The target was a T9SS type A sorting domain-containing protein from Mangrovimonas sp., or possibly one domain of it.

Target sequence: MKIKCYYQNQELTVSSQNTITAIHIYDLNGKVFYAIEPKKNNLTISLIDFNMASSVYIVKVQTQQGNFYKKFFVDKRFN

Its binding site combined strands and loops, which faced an antibody Fv.

Starting design: VH: QVQLQESGPGLVAPSQSLSITCTVSGFSLSIYFINWVRQPPGKGLEWLGMILANGAAYYNSALKSRLSISKDNSKSQVFLKMNSLHTDDTARYYCARTGRPFLSYWGQGTTLTVSS VL: DIVLTQSPASLSASVGETVTITCRASGNIGDDLAWYQQKQGKSPQLLVYYASYLADGVPSRFSGSGSGTQYSLKINSLQPEDFGSYYCQHVYGLKLTFGGGTKLEIK

The predicted pose of the binder on its target:
């Protein structure tokens, strides 16, 4: 299972060999604050409107072949 | 099976307040966003606002001062409140759930008439 | 804010014809565009997401295309059940905007 996932310029980019069935983003309290079911292999999610605090967040990427988790850091200074 | 159903008062006088309830089943409000959309008779669709999984709500800027969206996850209910009603608020009100960041699932809608 | 302009506002066509409905965005929106069908007296239903992907259960005679600021919904070989209103929608982050709609009527 090959998944590229990175956060840059207030955008989260996800690329997978397998179709992405869901993406969930969690805060440090474990609460989901973003969820989609894209049914495509590549996408970019804009987080600019969310006004996210400087913190670590977790993205869960679901595919037919399994789930992938990644921590990413949001720094409001690089808005 | 994903289902959404709106219920509301039907007829309300101007200057009063509206409360519409969206009851959902087949998914968790702790995960999925709920959007509110209205449609005046014979006119197009207008987005009113949304409530995120974490309970934060966002509104159409033109209506923000009159709108409030809240929910009760344990009851599977989302609430739309609108104050200071005008006759222009006469419309069918829908709740809808996101799927492919777009609105994949819609309720049947409930009609609000604002009239003296 | 992005404004979506649909054209035509209304269209008459016969069963079996092919029609194209357009949606123009006031700025570049990439593939963040959806199409909805609303039959008279019914709720809207998602037809197309990410500009060109068909929603589940949508017949292959529907197709979406476009990028940048110009988008089209094409319906090949119109069927009686295809008459109604069509809306484009832009979604980016927390911003949602609908186009004004196109009413497709039977000739």
């Amino acid at each position: 299972m090959k998944i590229k996932c990175y956060y840059q310029n207030q955008e989260l980019t996800v690329s997978s060999q397998n179709t992405i069935t869901a993406i969930h983003i969690y805060d440090l309290n474990g609460k989901v604050f973003y969820a989609i079911e894209p049914k495509k292999n590549n996408l970019t999610i804009s987080l600019i409107d969310f006004n996210m605090a400087s913190s670590v967040y977790i993205v869960k990427v679901q595919t037919q072949q399994g789930n992938f988790y990644k921590k990413f850091f949001v720094d409001k200074r690089f808005n | 099976q994903v289902q959404l159903q709106e219920s509301g008062p039907g007829l309300v006088a101007p200057s009063q307040s509206l409360s519409i309830t969206c009851t959902v089943s087949g998914f968790s409000l702790s995960i999925y966003f709920i959007n509110w959309v209205r449609q005046p008779p014979g006119k197009g669709l207008e987005w009113l606002g949304m409530i995120l999984a974490n309970g934060a709500a966002y509104y159409n800027s033109a209506l923000k001062s009159r709108l409030s969206i809240s929910k009760d996850n344990s009851k599977s209910q989302v609430f739309l409140k609108m104050n200071s009603l005008h006759t222009d608020d006469t419309a069918r009100y829908y709740c809808a759930r996101t799927g492919r960041p777009f609105l994949s699932y819609w309720g049947q809608g409930t009609t609000l008439t604002v009239s003296s | 804010d992005i404004v979506l302009t649909q054209s035509p506002a209304s269209l008459s066509a016969s069963v079996g014809e092919t029609v194209t409905i357009t949606c123009r965005a006031s700025g570049n929106i990439g593939d963040d565009l959806a199409w909805y069908q609303q039959k008279q007296g019914k709720s809207p239903q998602l037809l197309v997401y990410y500009a060109s992907y068909l929603a589940d259960g949508v017949p292959s005679r529907f197709s979406g295309s476009g990028s940048g600021t110009q988008y089209s919904l094409k319906i090949n070989s119109l069927q009686p059940e295809d008459f109604g209103s069509y809306y484009c929608q832009h979604v980016y982050g927390l911003k949602l905007t609908f186009g004004g709609g196109t009413k497709l009527e039977i000739k």

The site included the target's strand from F33 to I36, the charged loop from E37 to K40, and loop residues D49 and F50. Numbering runs sequentially along each chain, without an antibody scheme. All structures and binding effects were computed, and none was tested experimentally. Each variant was made from the best design so far, the working design, and compared with it.

## Heavy-chain P101I + light-chain Y50E

Heavy-chain P101 rested against the target's I36, and light-chain Y50 against its P38 and K40. For this pair of substitutions, the predicted binding verdict was strongly unfavorable. No reliable pose emerged, and neither substitution could be blamed alone.

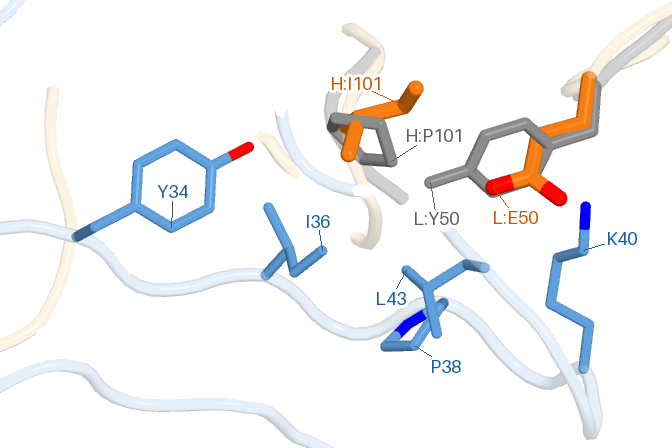
Heavy-chain P101I + light-chain Y50E is overlaid on the earlier pose, with old side chains gray, new ones orange, and target residues including I36, P38 and K40 blue. The close-ups each come from a single predicted structure, whose polar contacts are dashed; only those that persist from model to model count as bonds in the text.

## Light-chain D56N

Light-chain D56, in CDR-L2, formed a salt bridge with the target's K39. Given D56N, binding was expected to diminish. The pose was uncertain, but asparagine keeps roughly the shape of aspartate without its charge, so the charge probably mattered.

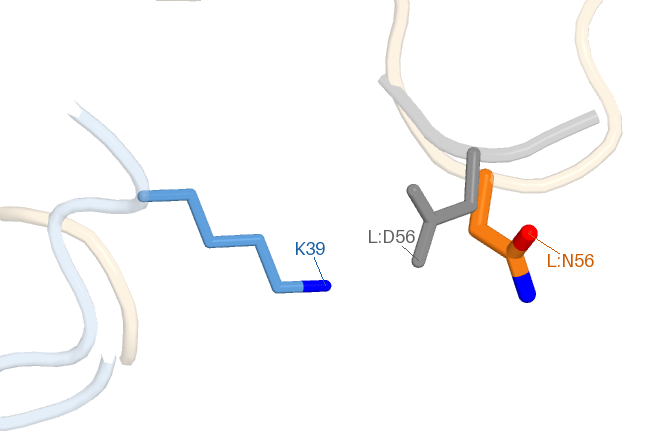
Light-chain D56N is shown with target K39.

## Light-chain Y53V

Light-chain Y53 lay against the target's K40. In the model, valine here seemed to hurt binding. Its contacts could not be established, though a short, branched side chain probably could not cover the lysine as a ring did.

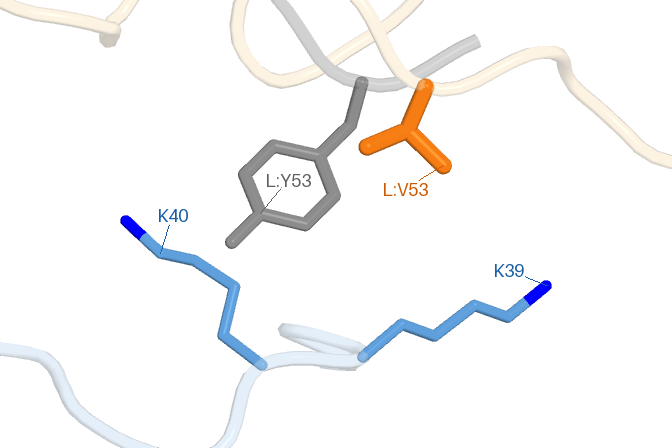
Light-chain Y53V appears with target K39 and K40.

## Heavy-chain P101F

This variant put phenylalanine in place of the CDR-H3 proline touching the target's I36. Its predicted binding was weaker than that of the working design. There was no dependable pose, but losing proline's backbone constraint may have unsettled the loop.

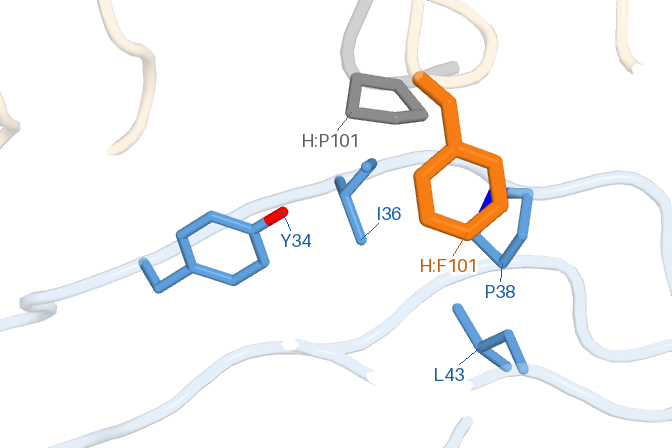
Heavy-chain P101F is shown with target Y34, I36, P38 and L43.

## Heavy-chain G99H + light-chain D56N

Heavy-chain G99 made a backbone-to-backbone hydrogen bond with the target's E37, while light-chain D56 paired with its K39. Together, the substitutions amounted to a predicted downgrade to binding. The pose was unresolved, and since D56N was unfavorable alone, histidine's effect remained unclear.

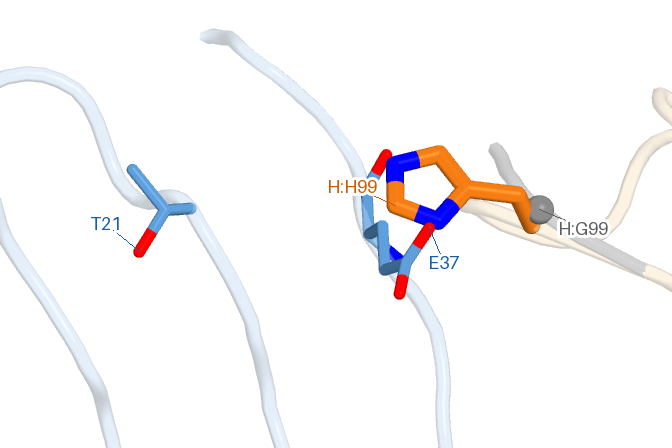
Heavy-chain G99H is overlaid on the earlier pose with target T21 and E37.

## Light-chain L94Y

Light-chain L94 touched the target's D49 and F50, and its backbone hydrogen-bonded to D49. The tyrosine variant was modeled as a worse binder than the working design. It could not be placed reliably; perhaps the larger, more polar ring fitted poorly beside F50.

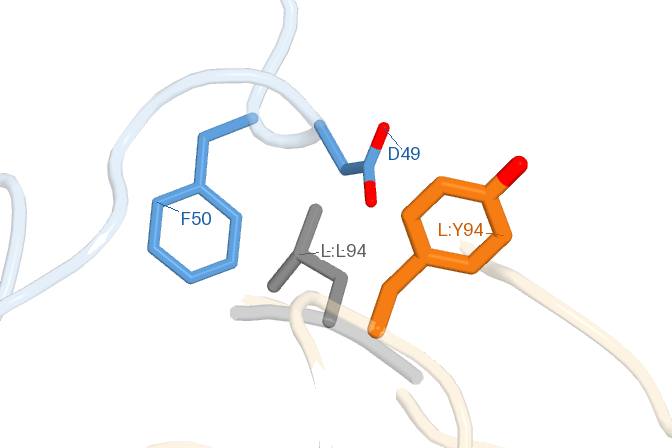
Light-chain L94Y appears with target D49 and F50.

## Heavy-chain F33L

Heavy-chain F33, in CDR-H1, sat against the target's Y34. With leucine there, the predicted binding verdict was favorable, and this became the working design.

Leucine kept the Y34 contact. Elsewhere, heavy-chain A53 gained contact with the target's F33, and light-chain Y92 lost a hydrogen bond to the target's E11. A smaller hydrophobic side chain may have let the heavy chain settle better against the strand.

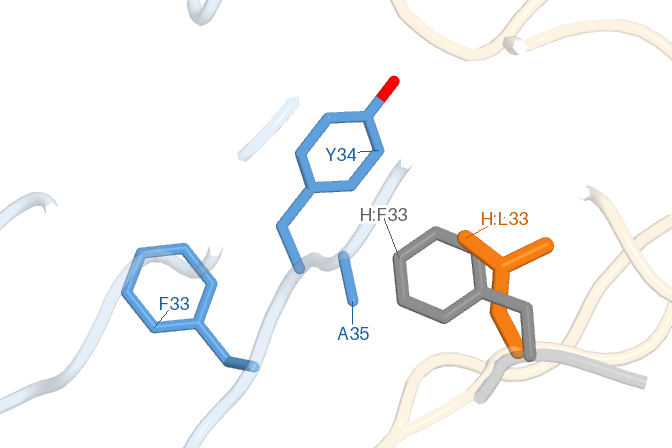
Heavy-chain F33L is shown with target F33, Y34 and A35.

## Heavy-chain Y105H

Heavy-chain Y105 only grazed the target's E37. Given Y105H, the model expected diminished binding. No trustworthy pose resulted, and so marginal an original contact did not explain the loss.

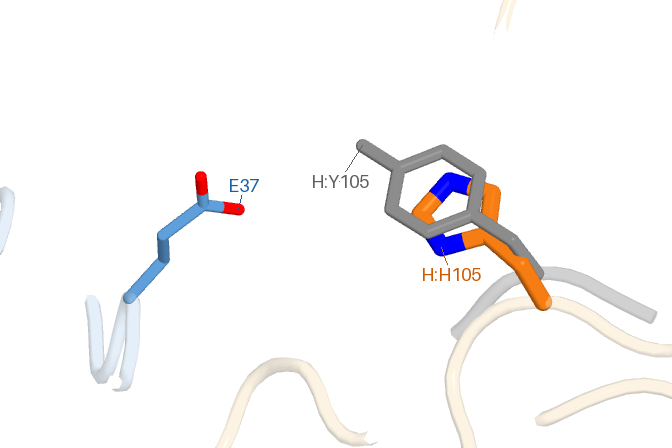
Heavy-chain Y105H appears with target E37.

## Heavy-chain N54M

Heavy-chain N54, in CDR-H2, leaned on the target's F33. Methionine seemed to hurt predicted binding badly. The geometry was uncertain, but a short polar residue may have suited this loop better than a long hydrophobic one, despite the aromatic neighbor.

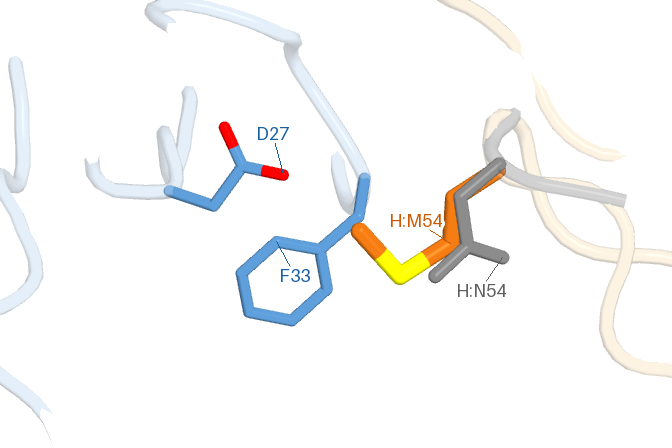
Heavy-chain N54M is overlaid on the earlier pose with target D27 and F33.

## Heavy-chain A56Q

Heavy-chain A56, also in CDR-H2, had no consistent contact with the target. The glutamine variant's computed binding was stronger than that of the working design, so A56Q was carried forward with F33L. The longer side chain just reached the target's F50, although that faint contact hardly explained the gain.

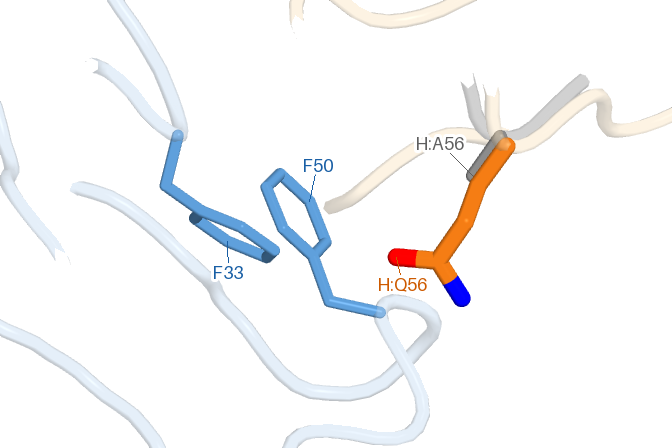
Heavy-chain A56Q is shown with target F33 and F50.

## Heavy-chain Y58L + light-chain G93R

Heavy-chain Y58 lay against the target's F50 and hydrogen-bonded to its backbone. Light-chain G93 skimmed the target's S46, D49 and F50. This pair was a large downgrade to predicted binding.

Leucine lost both F50 interactions and merely brushed D49, while arginine met the target's I48 and D49. Heavy-chain Q56 gained a hydrogen bond to the D49 backbone, light-chain L94 traded its D49 interactions for the target's Y34, and light-chain Y92 left S46. Losing the tyrosine's hold on F50 was a plausible cause, but neither substitution was tried alone.

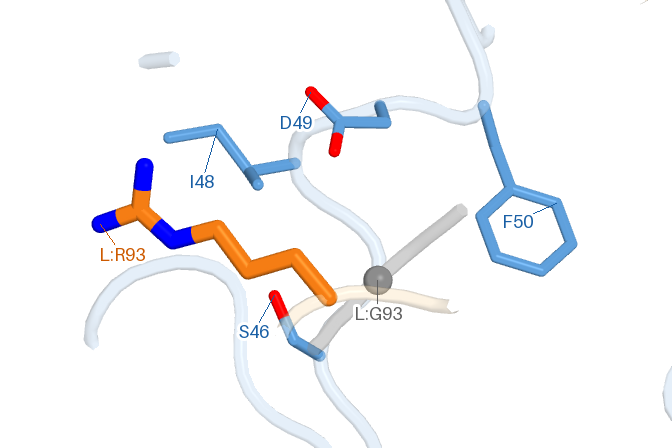
Light-chain G93R appears with target S46, I48, D49 and F50.

## Heavy-chain P101L

Here leucine replaced the proline beside the target's I36. The variant was predicted to be a far worse binder than the working design, and it had no well-defined pose. With phenylalanine also unfavorable, hydrophobicity alone seemed unable to replace proline's compact shape or rigidity.

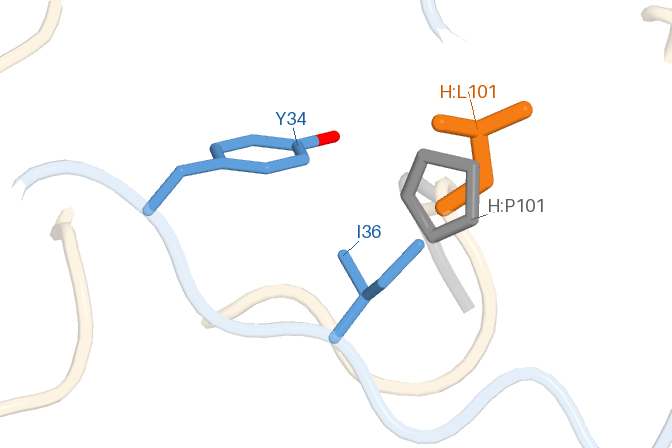
Heavy-chain P101L is shown with target Y34 and I36.

## Heavy-chain Y32I

Heavy-chain Y32 touched the target's A35 and E37 and hydrogen-bonded to the latter. For isoleucine, the computed binding verdict was strongly unfavorable. New contacts could not be assigned, but removing both the ring and the hydroxyl probably cost packing as well as the hydrogen bond.

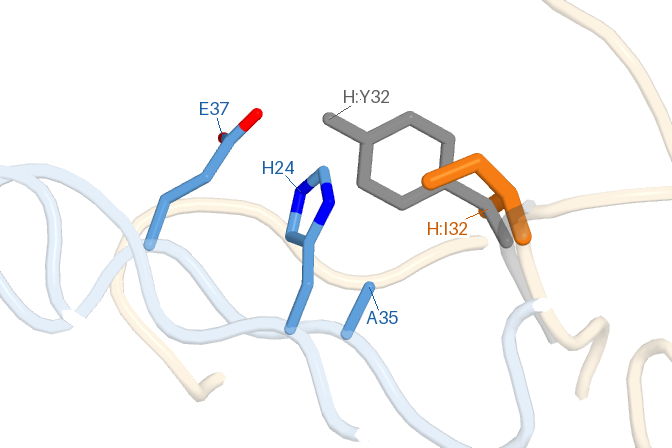
Heavy-chain Y32I is overlaid on the earlier pose with target H24, A35 and E37.

## Heavy-chain T98L + light-chain G93R

Both original residues made only glancing contacts, heavy-chain T98 with the target's A35 and light-chain G93 with its S46, D49 and F50. Given this pair, binding was expected to be greatly diminished.

Leucine brushed the target's I36, and arginine contacted its I48 and D49, forming a salt bridge with D49. However, heavy-chain R100 and P101 lost their packing against E37 and I36, respectively, and light-chain Y92 lost S46. The added bulk may have displaced neighbors at a cost the salt bridge could not repay. Both G93R variants fared badly, but each carried another substitution.

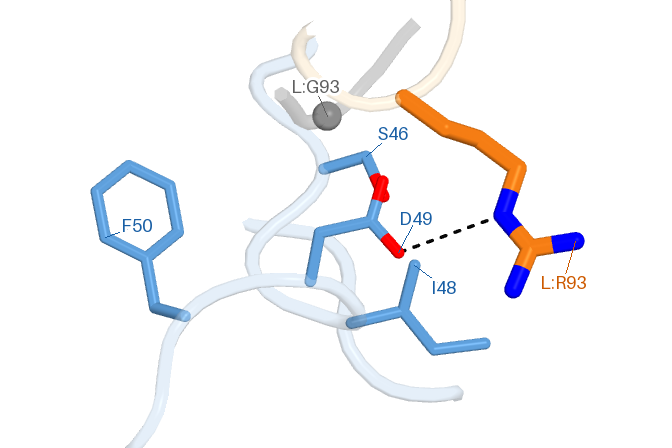
Light-chain G93R is drawn beside target S46, I48, D49 and F50.

## Heavy-chain R100G + light-chain Y92R

Heavy-chain R100 lay along the target's E37, P38 and K39, with its positive charge close to that lysine's. In the working design, light-chain Y92 touched the target's S46 and I48 and again hydrogen-bonded to E11. The pair seemed to help predicted binding greatly, and both substitutions were kept.

Glycine made a backbone-to-backbone hydrogen bond with E37, while the new arginine only grazed the target's S46 and D49. Heavy-chain P101 lost its I36 contact, and light-chain L94 its hydrogen bond to D49. Relieved repulsion and added backbone pairing plausibly outweighed these losses, though the credit could not be divided between the substitutions.

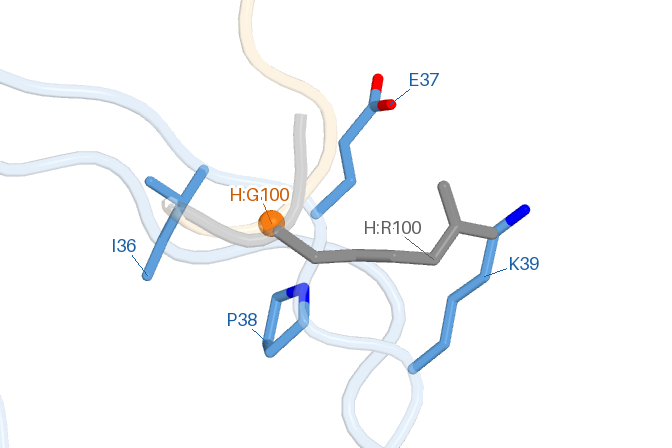
Heavy-chain R100G appears with target I36, E37, P38 and K39.

## The final design and the target's preferences

The best design combined heavy-chain F33L + A56Q + R100G with light-chain Y92R. It had a confidently modeled interface and was predicted to bind far better than the starting design.

Final design: VH: QVQLQESGPGLVAPSQSLSITCTVSGFSLSIYLINWVRQPPGKGLEWLGMILANGQAYYNSALKSRLSISKDNSKSQVFLKMNSLHTDDTARYYCARTGGPFLSYWGQGTTLTVSS VL: DIVLTQSPASLSASVGETVTITCRASGNIGDDLAWYQQKQGKSPQLLVYYASYLADGVPSRFSGSGSGTQYSLKINSLQPEDFGSYYCQHVRGLKLTFGGGTKLEIK

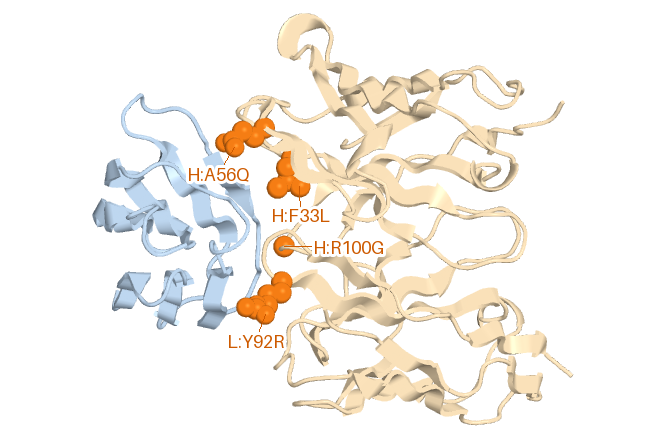
The final complex is shown with the target pale blue, the antibody pale orange, and substituted side chains as orange spheres.

The predictions favored surrounding the target's E37 with a hydrogen bond from heavy-chain Y32, a salt bridge from heavy-chain R97, and backbone pairing from heavy-chain G99 and G100. The target's lysines each suited an acid plus aromatic packing: light-chain D56 and Y49 for K39, and light-chain D31, Y50 and Y53 for K40.

Against the hydrophobic surface, the favored model placed heavy-chain L33 on the target's Y34, heavy-chain A53 on its V32, and heavy-chain L52 on its F33 and F50. Light-chain L94 and heavy-chain Y58 also met F50, with the tyrosine bonding to its backbone. Nearby, the predictions preferred heavy-chain N54, Q56, P101 and Y105, for reasons that contacts only partly revealed.

They argued against neutralizing the acid beside K39, trading contacting tyrosines for aliphatic residues, or replacing the CDR-H3 proline with larger hydrophobic side chains. More tentatively, they discouraged positive charge next to K39 and extra bulk at light-chain positions 93 and 94.